# Substitutions in a nanobody against a Streptomyces SsgA family regulator

Target, an SsgA family sporulation/cell division regulator from Streptomyces: MDVAEVACETILRLVVPDAPPLPVPAEFRYRTTDPYAVEAIFHTGQSEHPTWVLGREIITAGMRTHAGAGDVKVWPSMSSGTKTICISLSSPEGTALLEAPRAALQSFLRRTNQLIPPGTENEHINLDVDKVFGLNTACTEEEQPQAKTEQ

Starting binder, a nanobody (VHH): QVQLVESGGGLVQPGGSLRLSCAASGSISSLNVMGWYRQAPGKQRELVAHITRRGRARYADSVKGRFTISRDNAKNTVYLQMNSLKPEDTAVYYCNEGIGLFSPDSGGGFTNPLSWGQGTQVTVSS

Modelled complex:
Amino acid sequence: MDVAEVACETILRLVVPDAPPLPVPAEFRYRTTDPYAVEAIFHTGQSEHPTWVLGREIITAGMRTHAGAGDVKVWPSMSSGTKTICISLSSPEGTALLEAPRAALQSFLRRTNQLIPPGTENEHINLDVDKVFGLNTACTEEEQPQAKTEQ
Amino acid sequence: QVQLVESGGGLVQPGGSLRLSCAASGSISSLNVMGWYRQAPGKQRELVAHITRRGRARYADSVKGRFTISRDNAKNTVYLQMNSLKPEDTAVYYCNEGIGLFSPDSGGGFTNPLSWGQGTQVTVSS
Repeated sequence: MDVAEVACETILRLVVPDAPPLPVPAEFRYRTTDPYAVEAIFHTGQSEHPTWVLGREIITAGMRTHAGAGDVKVWPSMSSGTKTICISLSSPEGTALLEAPRAALQSFLRRTNQLIPPGTENEHINLDVDKVFGLNTACTEEEQPQAKTEQ
Repeated sequence: QVQLVESGGGLVQPGGSLRLSCAASGSISSLNVMGWYRQAPGKQRELVAHITRRGRARYADSVKGRFTISRDNAKNTVYLQMNSLKPEDTAVYYCNEGIGLFSPDSGGGFTNPLSWGQGTQVTVSS
């Protein structure tokens, strides 16, 4: 299978103390070559674009409840009467809290699930490794009629 | 709500040095990033350098090795030491304050400036 990609561009809202949230253009990207992961790319208006790798499973769980235990945490929320998904990103410089539109993430995840259904991710990784390294599982057995004919 | 007061601009010969200062007052976020932009005649305003509260500095390629940004968190003041100045450094330099969004490997961006100073002119000419 050739490499395929799903991408979603949206505006996240960075929560700022005592001020309106700051809009941050962002892209979520999913590639079949890394089927457990979603890249979040933030377009800050500078030459460098901070990039985070998020577990697809964590984002999916975060659509319904609090998910994540490390540098990335995701949970559902409400902002100004609109359903949002909060994403907490912790780096050595501090922790950023971002609000994503729920509908945008939901649509993105649906598209990634259509491309690689959850629970089938290993089928893409394992197959690629076998092709690269000469197929450890190359079958020398021919398909033959079953010999179970009686007895 | 952050107010910024700039100083240190002026006229200098090529090869010379200047030090810009910018003092901030008001409510400062823990994700605060302070820095400098510049705008030359006929050009877009561009980032020169910014620095996080933890001291991580980022520079435009055109000034790396010549400019040094630093900050004193106790005074909420940011400094830009400009050495080996060239005529192309001529611009109005603007202090700014904003919020940083950072990657896990410390490659980070300045998301958007929230507050701007009035600008200080730097002119490099013989």

Residues are numbered sequentially along each chain, without an antibody numbering scheme. Every structure here is predicted, and every binding outcome is computed from those structures rather than measured.

The target site has a hydrophobic patch, with L14, L22, V24 and F42 on strands and V16 on a loop. Nearby are a loop running from T44 to W52 and a turn at P92 and E93, which leads into the strand residues G94, T95 and A96.

In the starting model, the binder's CDR1 rests L31 on that last strand. CDR2 surrounds target E93 with T52, R54 and R56, while R58 forms a salt bridge with target E48. CDR3 reaches the hydrophobic patch through I99, L101 and N112, and lays F102, S103 and P104 along target P50 and W52.

Each candidate is compared with its parent, the best design so far. Substitutions always refer to the binder.

## N112L

Bearing the N112L substitution, the binder is predicted to bind the target with about unchanged strength. N112 in CDR3 lies against target L22, and leucine reaches V24 as well. The pose also shifts: binder L101 leaves target F42 for L89, S91 and G94, binder I99 loses target V16, and binder F102 loses its backbone hydrogen bond to target W52. The gains and losses may cancel. The starting design remains the parent.

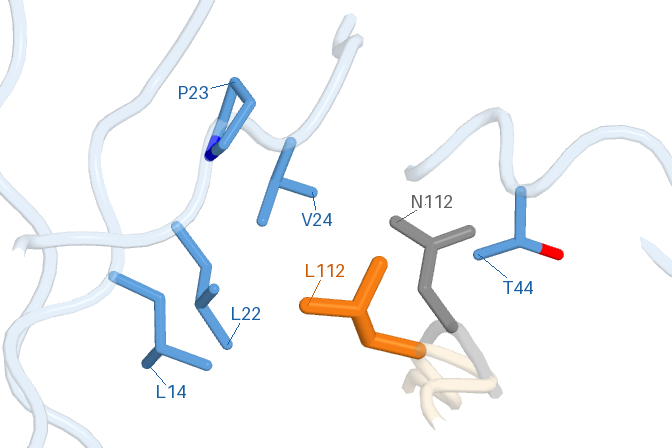
N112L with the old binder laid onto the new pose, showing the old side chain in gray, the new one in orange, and target residues including L22 and V24 in blue. In every panel, a dashed line is a polar contact in that particular model; only those that persist from model to model count as bonds in the text.

## V33A and L114R

With V33A and L114R applied, predicted binding is greatly reduced. In the parent, V33 in CDR1 has no steady target contact, and L114 in CDR3 only grazes target V16 and L22. The candidate has no reliable pose. Arginine may be unwelcome beside these nonpolar residues, or alanine may deprive the binder's loops of support, but the effects cannot be separated. Neither substitution is kept.

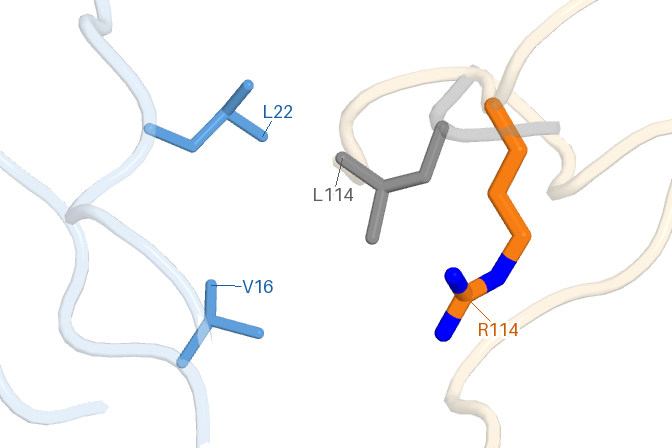
L114R beside target V16 and L22, with the candidate laid onto the parent's pose.

## F102N

Following F102N, the binder is expected to bind the target far less tightly. F102 in CDR3 makes a backbone hydrogen bond to target W52 and rests against target E93. With asparagine, the binder cannot be placed with confidence. Asparagine could make the same backbone bond, so the cause probably lies in exchanging a large ring for a small polar amide. F102 stays.

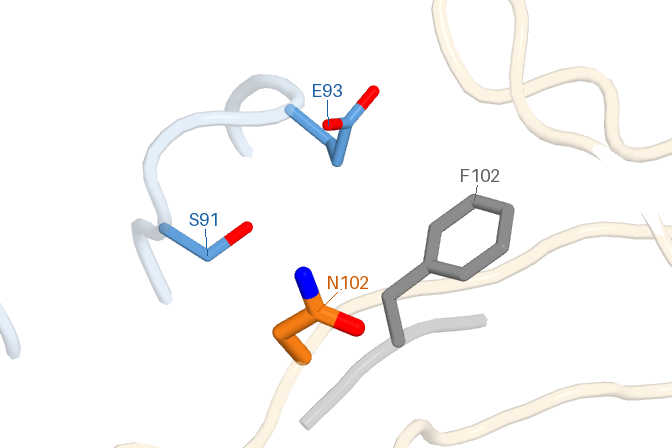
F102N near target S91 and E93.

## T52K and F110P

Under T52K and F110P, predicted affinity goes down sharply. In the parent, T52 in CDR2 hydrogen-bonds to target E93, and F110 in CDR3 brushes target T44 and Q46. No dependable complex emerges for the candidate. Lysine complements glutamate in charge but may be too long here, while proline restricts the backbone and removes its amide hydrogen. Either could be responsible, and both are dropped.

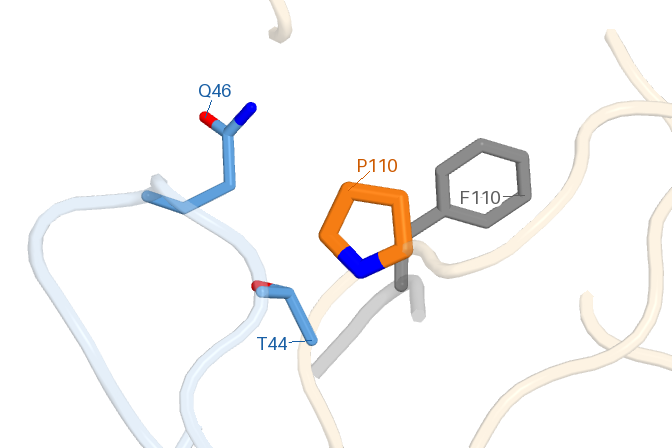
F110P beside target T44 and Q46.

## N112G

Bearing N112G, the binder is predicted to bind more strongly. The asparagine's packing against target L22 disappears, and glycine makes only glancing contact with target T44, so the contacts do not explain the gain. Glycine may allow a CDR3 backbone shape that is harder for asparagine or leucine to adopt. This candidate becomes the parent.

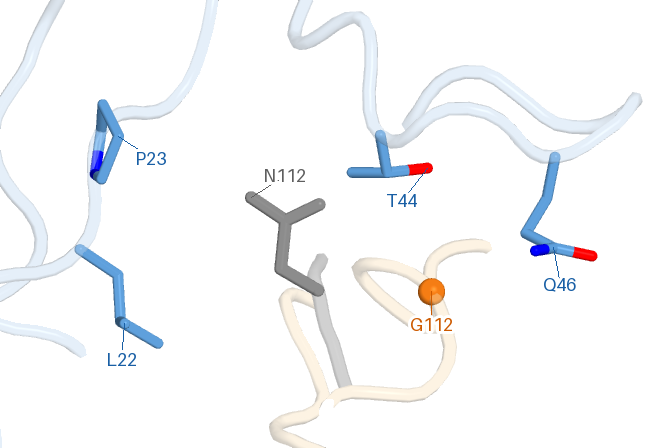
N112G with target L22, P23, T44 and Q46.

## L31Y

With L31Y applied, modelled binding is much reduced. L31 in CDR1 sits on target G94, T95 and A96, and the tyrosine candidate finds no convincing placement. Glycine and alanine let a neighbour come close to the strand's backbone, so a longer, rigid ring may not fit where leucine does. The parent keeps L31.

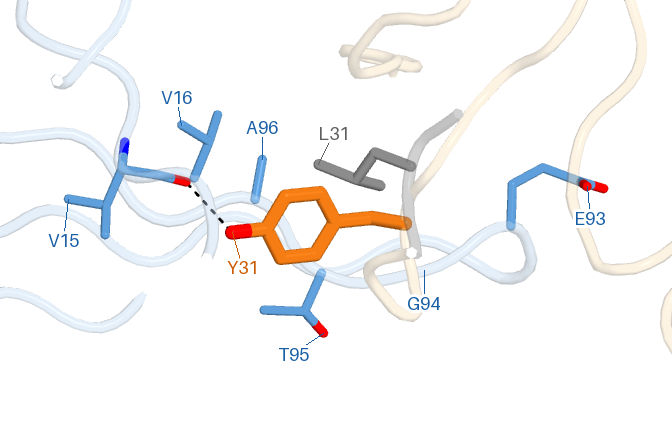
L31Y near target V16, G94, T95 and A96.

## L31I and T111D

Following L31I and T111D, the binder is expected to bind far less tightly. In the parent, L31 covers target G94 to A96 and T111 in CDR3 touches target T44. The candidate's pose is too uncertain to interpret. Isoleucine branches closer to the backbone than leucine, and aspartate brings a charge near target L14 and V24. Either could disturb the fit, and neither is carried forward.

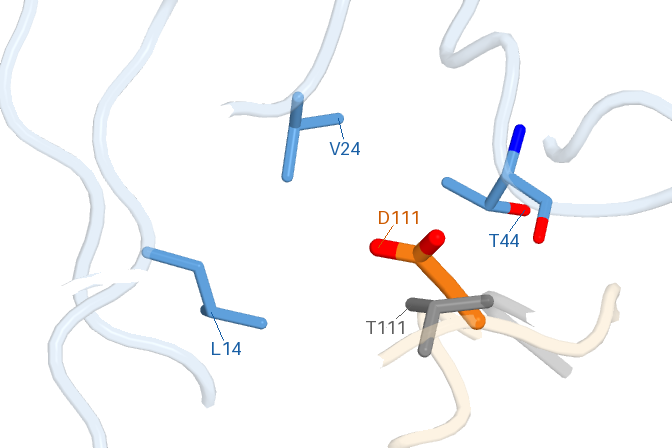
T111D near target L14, V24 and T44.

## R54L and T111V

Under R54L and T111V, predicted affinity goes up. In CDR2, R54 hydrogen-bonds to the backbone of target P92 and leans on E93. Leucine instead packs against both and makes a backbone hydrogen bond to E93.

In CDR3, valine keeps threonine's contact with target T44 and adds L14 and L22. Swapping a hydroxyl for a methyl preserves the shape and plausibly suits this nonpolar patch. The credit cannot be divided between the substitutions, and both enter the parent alongside N112G.

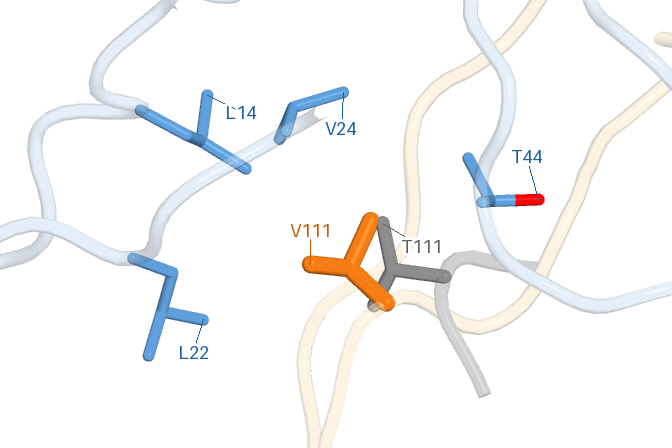
T111V among target L14, L22, V24 and T44.

## F110V

Bearing F110V, the binder is predicted to bind less strongly. F110 in this parent packs against target Q46, whereas valine makes a backbone hydrogen bond to it. Elsewhere, binder V111 trades target T44 for V24, and binder L54 loses its backbone bond to target E93. The lost ring packing and these adjustments may together outweigh the new bond. F110 stays.

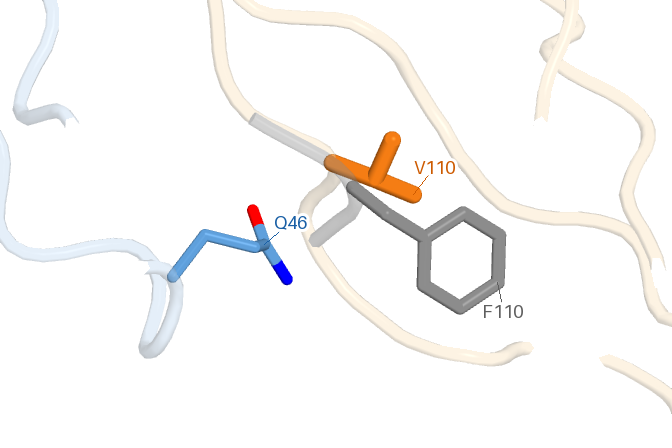
F110V beside target Q46.

## S29A and G108F

With S29A and G108F applied, computed binding is enhanced. S29 in CDR1 touches target P17, while alanine has no steady partner. In CDR3, position 108 makes a backbone hydrogen bond to target E48 as either glycine or phenylalanine.

The new contacts appear elsewhere: binder L101 gains target L14 and V24, and binder S103 gains target T51. Meanwhile, binder S27 loses its hydrogen bond to target D18, and binder F110 and V111 stop packing against target Q46 and T44, respectively. CDR3 may be settling more fully onto the hydrophobic patch, though neither substitution can be credited alone. Both join the parent.

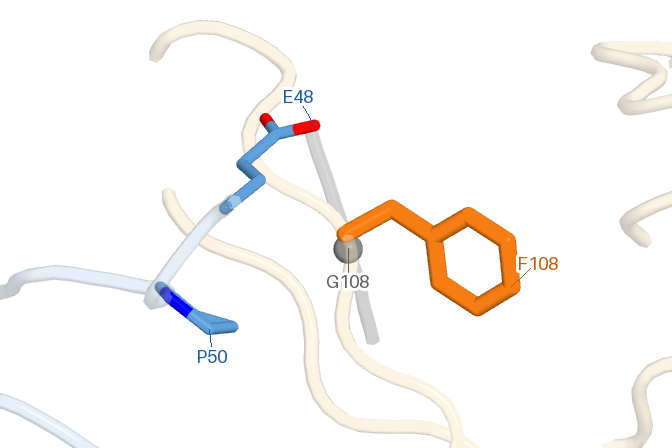
G108F beside target E48 and P50.

## L101Y and P104T

Following L101Y and P104T, the binder is expected to bind much less tightly. In the parent's CDR3, L101 nestles among target L14, V24 and F42, and P104 lies against target W52. The candidate yields no trustworthy pose. Tyrosine may crowd the patch or bury its hydroxyl, and threonine gives up proline's rigidity, so the cause remains open. The parent is unchanged.

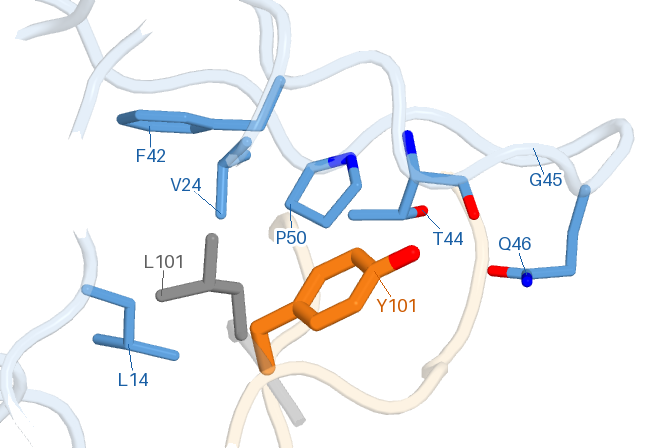
L101Y near target L14, V24 and F42, with the candidate laid onto the parent's pose.

## F102T

Under F102T, predicted affinity goes down. Threonine preserves the backbone bond to target W52 and the contact with E93, and adds a hydrogen bond to target S91. Binder S103 gains target W52, but binder L101 loses target L14. Together with F102N, this suggests that a small polar side chain cannot replace the ring, even when it finds a hydrogen-bond partner. F102 is retained.

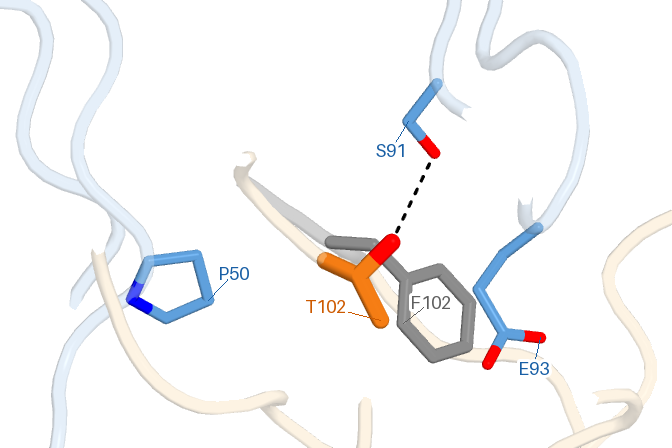
F102T with target P50, S91 and E93.

## F110V in the parent carrying S29A and G108F

Bearing F110V, this binder is predicted to bind about as strongly as its parent. Phenylalanine and valine both make a backbone hydrogen bond to target Q46. Binder V111 regains target T44, while binder R53 loses a hydrogen bond to the backbone of target E93, and binder I99 and L101 lose target V16 and L14, respectively.

The ring no longer packs against Q46 in this parent, which may be why removing it costs less than before. A substitution's effect can depend on the rest of the sequence. The parent keeps F110.

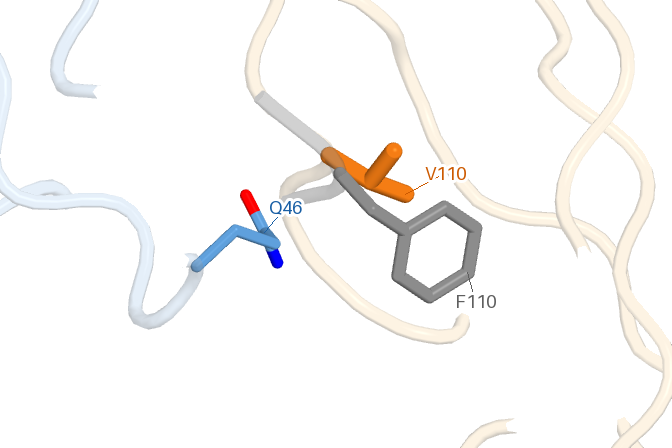
F110V and target Q46.

## T52I

With T52I applied, modelled binding is roughly maintained. Isoleucine replaces threonine's hydrogen bond to target E93 with packing against the same residue. Binder R53 also gains packing there, and binder S103 loses target T51. The hydroxyl appears dispensable when a similarly branched side chain takes its place. With no clear gain, T52 stays.

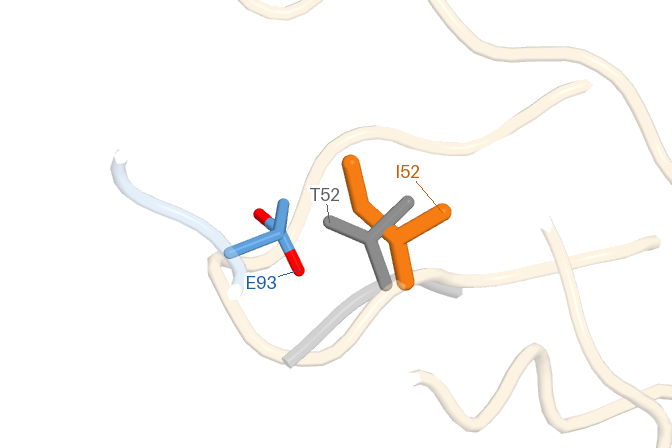
T52I beside target E93.

## F108H

Following F108H, the binder is expected to bind less tightly. F108 makes a backbone hydrogen bond to target E48, whereas histidine only skims E48 and P50. Binder S103 loses target T51, and binder F110 returns to packing against target Q46 in place of its backbone bond. The smaller, more polar ring may support this stretch of CDR3 less well. F108 is retained.

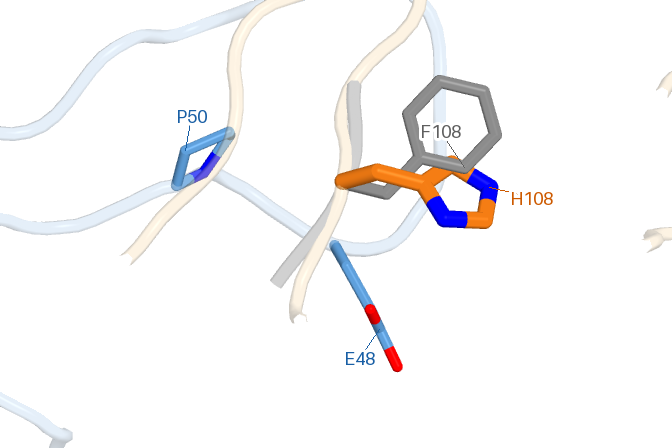
F108H beside target E48 and P50.

## The final design: S29A, R54L, G108F, T111V and N112G

The best design carries these five substitutions. It is predicted to bind far better than the starting nanobody, and its interface is modelled with confidence.

Final sequence: QVQLVESGGGLVQPGGSLRLSCAASGSIASLNVMGWYRQAPGKQRELVAHITRLGRARYADSVKGRFTISRDNAKNTVYLQMNSLKPEDTAVYYCNEGIGLFSPDSGFGFVGPLSWGQGTQVTVSS

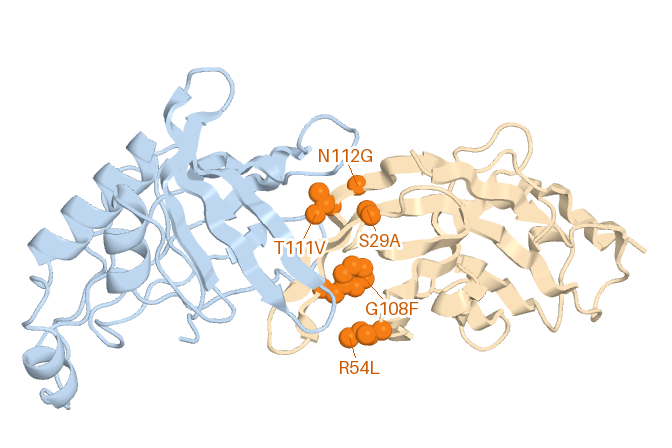
The whole final complex, with the target in pale blue, the binder in pale orange, and the side chains that differ from the start as orange spheres.

## What this target wants from a binder

The predictions favor aliphatic side chains over the target's hydrophobic patch, where binder I99, L101 and V111 together cover L14, V16, L22, V24 and F42. Along the neighbouring loop, binder F102, F108 and F110 make backbone hydrogen bonds to target W52, E48 and Q46, supported by packing from binder S103 and P104 and the R58 salt bridge. Phenylalanine is preferred at binder positions 102 and 108, and glycine at 112.

Around the target's turn, the models favor binder L31 against G94 to A96, with binder T52, R53 and L54 gathered at E93. Position 52 also accepts isoleucine, while position 110 accepts valine only in the later parent.

The predictions argue against tyrosine at 31, small polar residues at 102 and histidine at 108. They also disfavor V33A with L114R, T52K with F110P, L31I with T111D, and L101Y with P104T. Those pairs suggest, without isolating a cause, keeping charged or polar groups off the hydrophobic patch and preserving the backbone shape of CDR3.